Biochemist: What surface does this nanobody cover on its target, a response regulator from Chloroflexota?

Structural biologist: The modelled site spans two helices and nearby loops, with hydrophobic side chains bordered by polar, often acidic ones. All the structures are computed, and so is every verdict on whether a change helps binding; nothing is measured.

Biochemist: The target sequence is: MSNDSQAGRKRILIVDDSEDMRDLLAQILEEAEEYELLFAENGAQALHVSTSNQPDLILMDMSLPGMSGWDVVAQMRKMPEFLFTPIIAVTAHVSPEDQDRALAIGCNTHLGKPFDVVVVLDTIAELLEANTR

The starting nanobody, numbered sequentially rather than by an antibody scheme, is: QVQLVESGGGLVQAGGTLKLSCAASGSISSFLYLAWYRQAPGKQRELVASILKRGITEYADSVKGRFTISKDNAENTLYLRMNSLKPEDTAVYYCKAYELRRGKAEEYWGQGTQVTVSS

Predicted complex (target, then binder):
Amino acid sequence: MSNDSQAGRKRILIVDDSEDMRDLLAQILEEAEEYELLFAENGAQALHVSTSNQPDLILMDMSLPGMSGWDVVAQMRKMPEFLFTPIIAVTAHVSPEDQDRALAIGCNTHLGKPFDVVVVLDTIAELLEANTR
Amino acid sequence: QVQLVESGGGLVQAGGTLKLSCAASGSISSFLYLAWYRQAPGKQRELVASILKRGITEYADSVKGRFTISKDNAENTLYLRMNSLKPEDTAVYYCKAYELRRGKAEEYWGQGTQVTVSS
Repeated sequence: MSNDSQAGRKRILIVDDSEDMRDLLAQILEEAEEYELLFAENGAQALHVSTSNQPDLILMDMSLPGMSGWDVVAQMRKMPEFLFTPIIAVTAHVSPEDQDRALAIGCNTHLGKPFDVVVVLDTIAELLEANTR
Repeated sequence: QVQLVESGGGLVQAGGTLKLSCAASGSISSFLYLAWYRQAPGKQRELVASILKRGITEYADSVKGRFTISKDNAENTLYLRMNSLKPEDTAVYYCKAYELRRGKAEEYWGQGTQVTVSS
């Protein structure tokens, strides 16, 4: 019913082609704070949902089939409305090379699977707080 | 304050099975996050498996298909069934619980139980 976006109601887009992963992240976020959660299953959907809803933060699975998360981020960073939107790269492979690549393409940070709940929540909160300027 | 006590560790031959238990001194049904971590000598503590309040589970790649995490809210106990054990699974295994409520985050750790897998 209420969709009031008072200080604590931020919009977070979860992009992952796995329903199990979207459910896991949703469960983690629902227990922590009253966020408005948005979902996308692929890159094209991520772009559509983002432009239609203007999320405050995006969790982007980099290993999306078809249009990859790398391609989506690169495209979003060319769009003025997403130039500063926090994007967290979500990867199964947390190599230093992947971390550096994620930052270079425009992600603010990265999270590796399997998730540590505390790390997920702290990372999101820090980026949302930093982006309120 | 909740106390966590692990049991079920020991020495086992490669290919063997162990079941770890983590008994809580209070209710576990409200915890957002229950998990097993392990620490091998000279290595950092790593997440092995986790289970959320609603039952969604996640596993480290190295144990996927061999280990199963589960919980029993009525017994206030978290379990880790470990099949097809390898020498690389040798470590101290720790139980962790995490409770997140508005205004306060609480983290609880057990003292650990040793698992040693001989070849």

The first variant combines Leu32Tyr in the binder's CDR1 with Gly55Gln in CDR2. What happens?

Structural biologist: The starting design has no reliable placement on the target, so neither old residue has known contacts. The variant underperforms in silico. Its position is uncertain too, leaving no structural explanation.

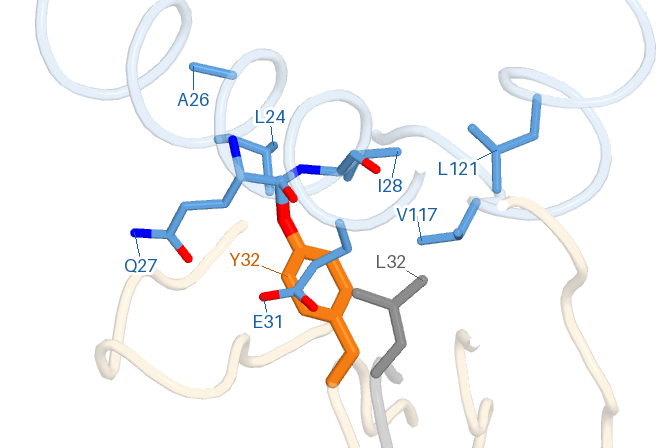
Leu32Tyr near the target's Ile28, Glu31 and Val117, with the old side chain gray, the new one orange and target residues blue. These views use one predicted model apiece and draw its polar contacts as dashes; a bond that most other predictions lack is treated as absent in the text.

Biochemist: What about Lys53His with Arg54Asp, in CDR2?

Structural biologist: Again the old contacts are unknown, and the predicted effect is negative. Losing positive charge could be unhelpful against an acidic target, but without a trustworthy pose that is a guess.

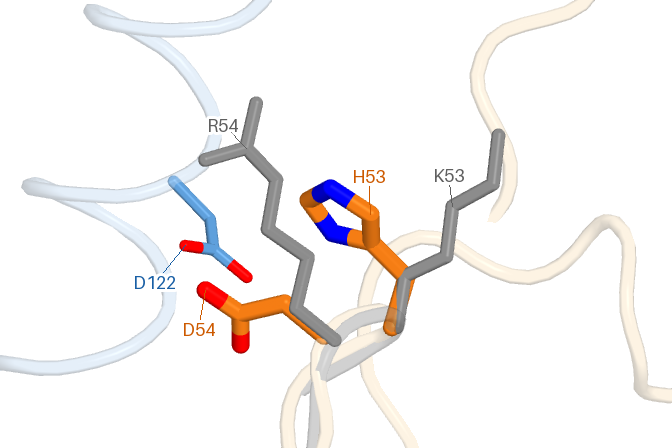
Lys53His and Arg54Asp near the target's Asp122, with the old binder laid onto the new pose.

Biochemist: And Ile56Val alone?

Structural biologist: That trims a methyl group from a CDR2 residue with no established partners. It is expected to hurt, though the binder's position remains too doubtful to say why.

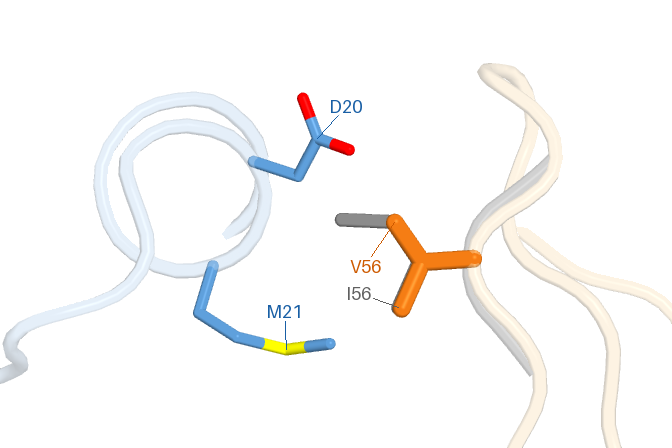
Ile56Val near the target's Asp20 and Met21, with the old binder laid onto the new pose.

Biochemist: How does Tyr98His fare in CDR3?

Structural biologist: I can't assign contacts to Tyr98 yet. With the smaller ring, predicted affinity falls, and there is still no dependable complex to interpret. The starting sequence remains the working design.

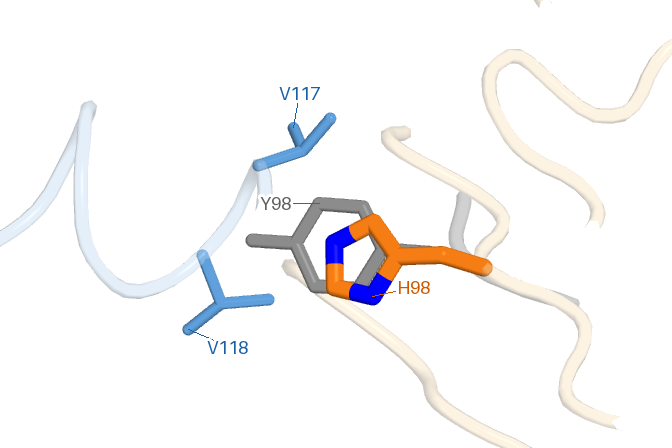
Tyr98His near the target's Val117 and Val118.

Biochemist: What about Tyr33Phe in CDR1?

Structural biologist: It removes just a hydroxyl from a residue whose partners are likewise unknown. The modelled interface improves greatly, and this becomes the working design. The binder now has a credible pose, with Phe33 against the target's Val117. A plain aromatic ring probably suits that hydrophobic spot because it has no polar group to strip of water.

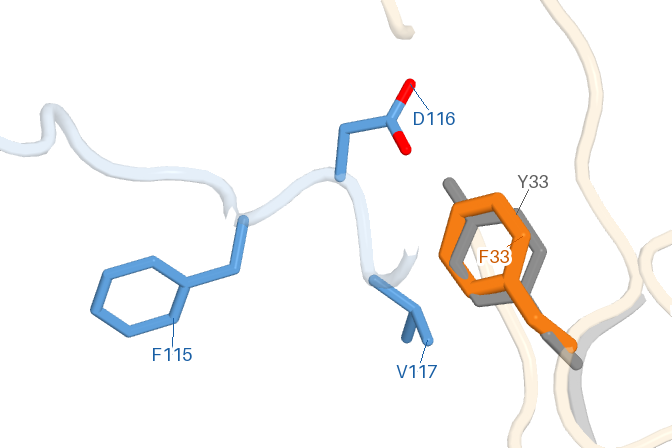
Tyr33Phe beside the target's Phe115, Asp116 and Val117.

Biochemist: Next comes Leu32Phe with Tyr98Asn. What do the old residues touch?

Structural biologist: Leu32 lies against the target's Glu31 and Val117, and Tyr98 against its Val117 and Val118. The pair outperforms the working design in silico, and both changes are kept. Phe32 has the same partners as leucine, while Asn98 retains only Val117. The binder's Leu47 gains the target's Phe115 and its Leu100 gains Glu31, although its Arg54 loses a backbone hydrogen bond with Gln27 and a salt bridge to Glu30. The binder may sit more snugly, but I can't divide the credit.

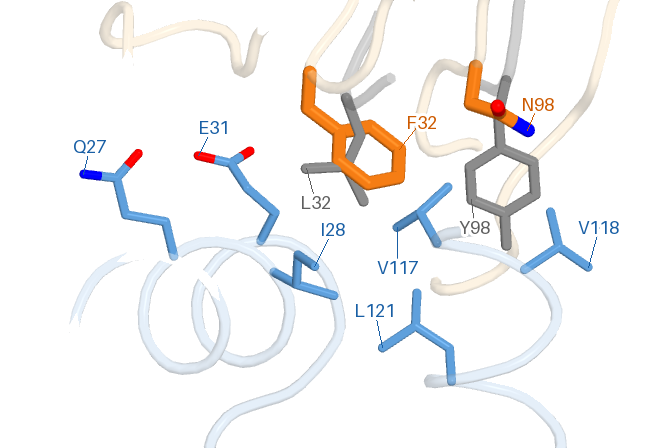
Leu32Phe and Tyr98Asn near the target's Glu31, Val117 and Val118.

Biochemist: Then Glu58Ser in CDR2, together with Asn98Asp?

Structural biologist: Glu58 rests on the target's Met21, Leu24 and Pro114 and hydrogen-bonds to its Phe115 backbone; Asn98 touches Val117. Predicted affinity falls sharply. Ser58 loses the hydrogen bond and only grazes Leu24 and Pro114, while Asp98 just brushes Val117 and Val118. Serine seems too short, and a charge beside valines is probably unwelcome. Either could be responsible.

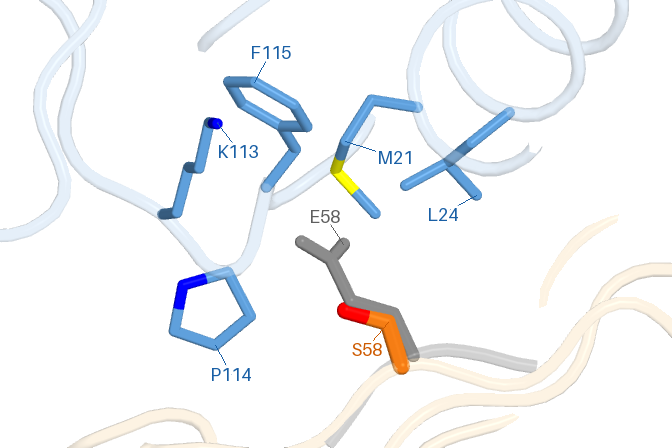
Glu58Ser near the target's Met21, Leu24, Pro114 and Phe115.

Biochemist: Suppose Glu58Asp is paired with Phe32Leu.

Structural biologist: Glu58 starts with those same contacts, and Phe32 with the target's Glu31 and Val117. The modelled interface deteriorates. Leu32 keeps both partners, but Asp58 holds only Leu24, with no backbone hydrogen bond. The binder's Leu47 also leaves Phe115, though its Lys53 gains a salt bridge to Glu31. Aspartate has the charge but apparently lacks the reach; the smaller residue at 32 may contribute too.

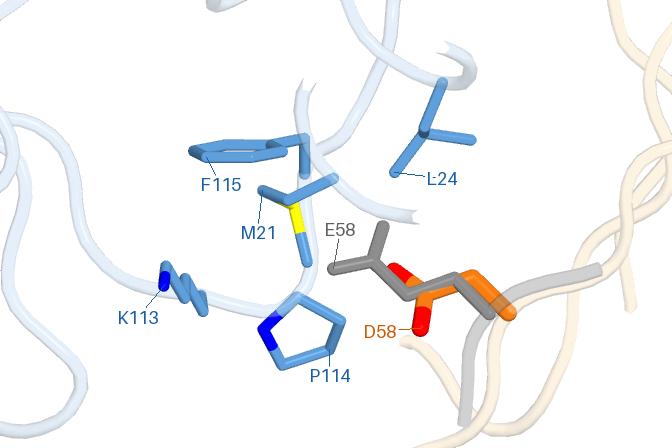
Glu58Asp near the target's Met21, Leu24, Pro114 and Phe115.

Biochemist: And Glu58Ile by itself?

Structural biologist: It replaces the glutamate lying across the target's Met21, Leu24 and Pro114 and bonded to Phe115. The predicted effect is strongly negative, and the binder can no longer be placed reliably. This isolates position 58. Taking the replacements together, I infer that it needs both length and a hydrogen-bond acceptor at the tip.

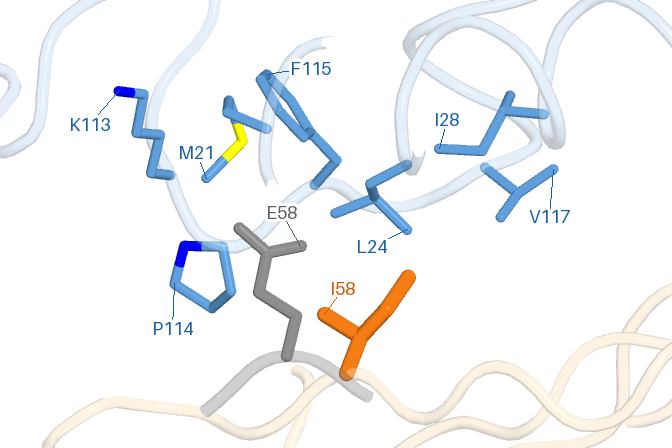
Glu58Ile near the target's Leu24, Pro114 and Phe115.

Biochemist: What does Leu100His do in CDR3?

Structural biologist: Leu100 leans on the target's Glu31. The change is expected to hurt. Yet His100 keeps that contact, adds Ala32 and hydrogen-bonds to the Glu31 backbone, while the binder's Arg54 regains its salt bridge to Glu30. The contacts don't explain the loss, though partly burying a polar ring may carry a cost.

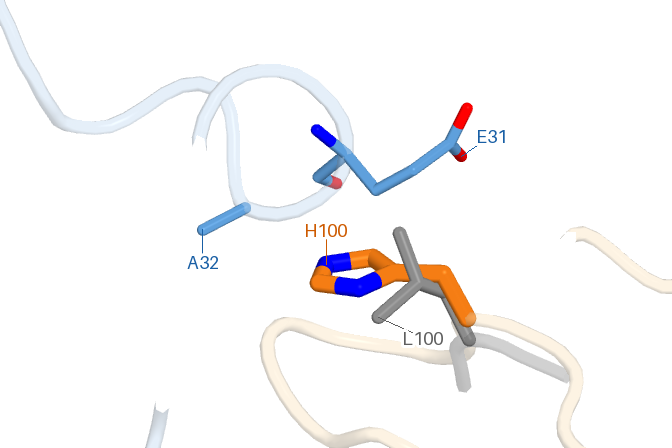
Leu100His beside the target's Glu31 and Ala32.

Biochemist: How about Phe32His with Leu52Met in CDR2?

Structural biologist: Phe32 touches the target's Glu31 and Val117, and Leu52 its Leu24 and Ile28. Predicted affinity is essentially unchanged, so the working design stays. His32 gives up Val117 but hydrogen-bonds to Glu31, and Met52 extends its contacts to Gln27. The binder's Arg54 pairs with Glu30, and its Arg102 meets Glu34. Gains and losses may cancel.

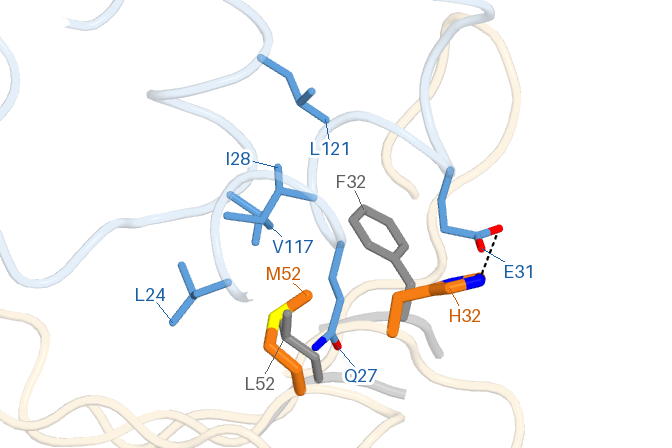
Phe32His and Leu52Met near the target's Leu24, Gln27, Ile28, Glu31 and Val117.

Biochemist: And Phe32Met with Glu107Trp in CDR3?

Structural biologist: Phe32 again sits against the target's Glu31 and Val117, whereas Glu107 hardly reaches Val118. This variant underperforms badly in silico and has no trustworthy pose. Losing the ring at 32 or adding bulk at 107 could be the cause, and I can't separate them.

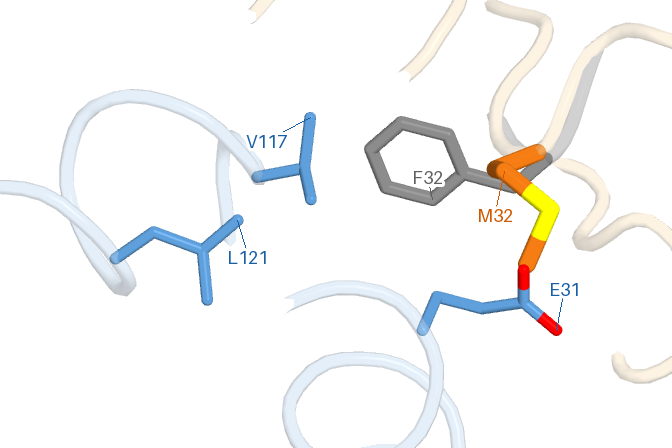
Phe32Met near the target's Glu31, Val117 and Leu121, with the variant laid onto the earlier design's pose.

Biochemist: What if Phe32Leu and Phe33Tyr restore the original CDR1?

Structural biologist: Both phenylalanines touch the target's Val117, and Phe32 also touches Glu31. The modelled interface deteriorates severely. Those contacts survive, and Tyr33 even adds a hydrogen bond to the Phe115 backbone. Since removing that hydroxyl alone helped so much earlier, I suspect it costs more to bury than the bond repays, although Leu32 may share the blame.

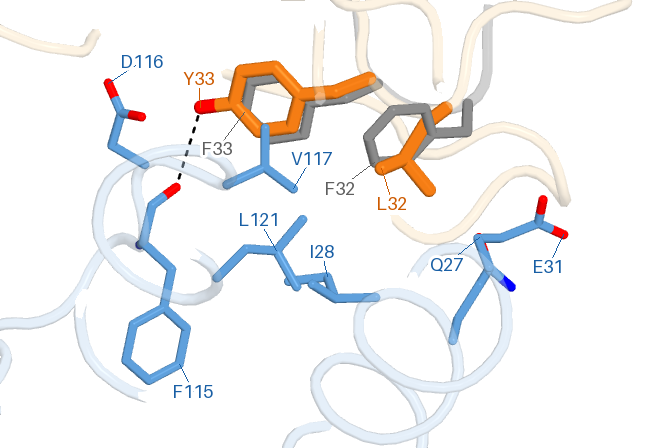
Phe32Leu and Phe33Tyr near the target's Glu31, Phe115, Asp116 and Val117.

Biochemist: What about Phe32Tyr alone?

Structural biologist: That adds a hydroxyl to the ring lying against the target's Glu31 and Val117. Predicted affinity falls steeply, and the pose becomes uncertain. Histidine was tolerated here alongside Met52, so polarity alone is an unlikely explanation. Tyrosine may simply be too long for the space.

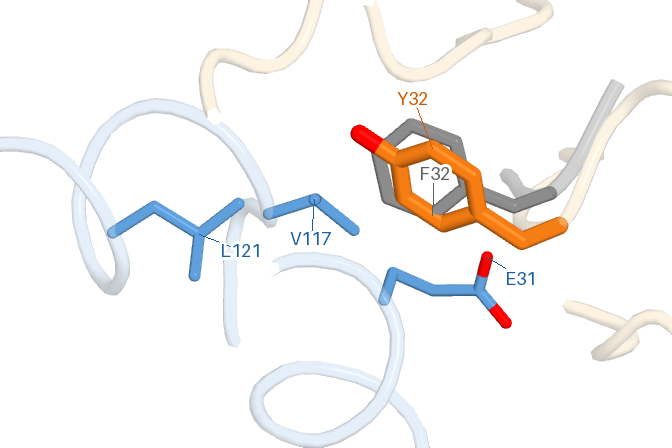
Phe32Tyr near the target's Glu31, Val117 and Leu121.

Biochemist: How does Ile56Leu with Asn98Val fare?

Structural biologist: Ile56 lies along the target's Asp23, Leu24 and Gln27, and Asn98 touches Val117. The predicted effect is positive, and both changes enter the working design. Leu56 keeps the same partners, while Val98 contacts both Val117 and Val118. The binder's Phe33 gains Asp116, and its Glu107 settles against Val118. A compact hydrophobic residue plausibly suits the two valines, but neither change is tested alone.

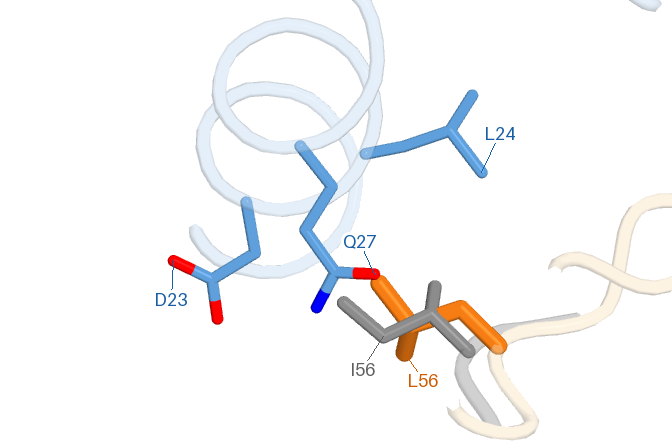
Ile56Leu beside the target's Asp23, Leu24 and Gln27.

Biochemist: And Phe33Gln?

Structural biologist: Phe33 now rests on the target's Asp116 and Val117. The variant underperforms in silico. Gln33 still touches Val117 and hydrogen-bonds to the backbone of Phe115 and Val117. However, the binder's Val98 loses Val117, and its Glu107 comes close to the similarly charged Asp116. As with tyrosine, polar bonds seem a poor substitute for a wholly nonpolar ring.

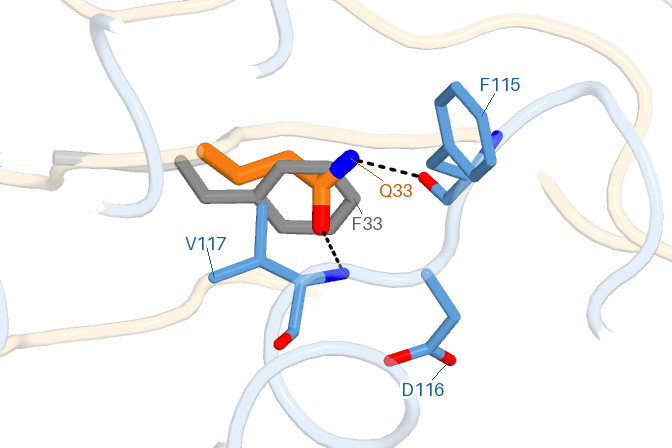
Phe33Gln beside the target's Phe115, Asp116 and Val117.

Biochemist: What does Leu56Asn do?

Structural biologist: Leu56 lies against the target's Asp23, Leu24 and Gln27. The modelled interface holds about level, and the working design keeps leucine. Asn56 trades that packing for hydrogen bonds to Asp23 and Gln27. This partly polar stretch of helix appears to accept either kind of contact.

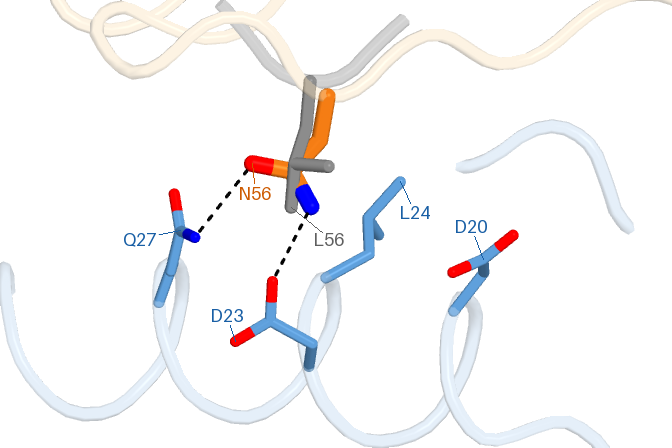
Leu56Asn near the target's Asp20, Asp23, Leu24 and Gln27.

Biochemist: Which design comes out best overall?

Structural biologist: The one carrying Leu32Phe, Tyr33Phe, Ile56Leu and Tyr98Val. It far outperforms the start in silico and has a confidently modelled interface. Its sequence is: QVQLVESGGGLVQAGGTLKLSCAASGSISSFFFLAWYRQAPGKQRELVASILKRGLTEYADSVKGRFTISKDNAENTLYLRMNSLKPEDTAVYYCKAVELRRGKAEEYWGQGTQVTVSS

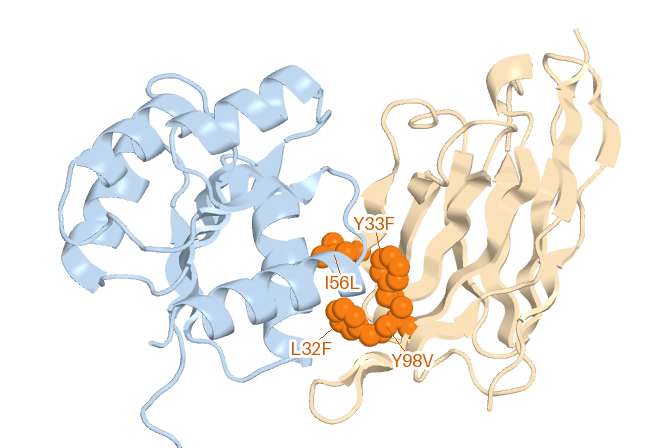
The final complex, with the target pale blue, the binder pale orange and side chains that differ from the start as orange spheres.

Biochemist: So what does this target want from a binder?

Structural biologist: The predictions favor a hydrophobic cluster around the target's Val117, made by the binder's Phe32, Phe33 and Val98. The clearest preference is for phenylalanine at 33. Position 32 suits a ring no longer than phenylalanine, and 98 seems to suit a small, uncharged side chain. They also favor glutamate at 58, long enough to reach the target's Phe115 backbone, and leucine at 100, against its Glu31 and Leu121. The binder's Leu52 covers Leu24, and position 56 accepts leucine or asparagine.

Other binder residues contribute in the model but are untested: Tyr37 hydrogen-bonds to the target's Asp116, Lys96 forms a salt bridge with it, Leu47 and Ala60 cover Pro114, and Asp61 hydrogen-bonds to His93.

The predictions argue against tyrosine at 32, polar groups at 33, histidine at 100, and shorter or purely hydrophobic residues at 58. On this surface, an extra hydrogen bond is not by itself a sign of better predicted binding.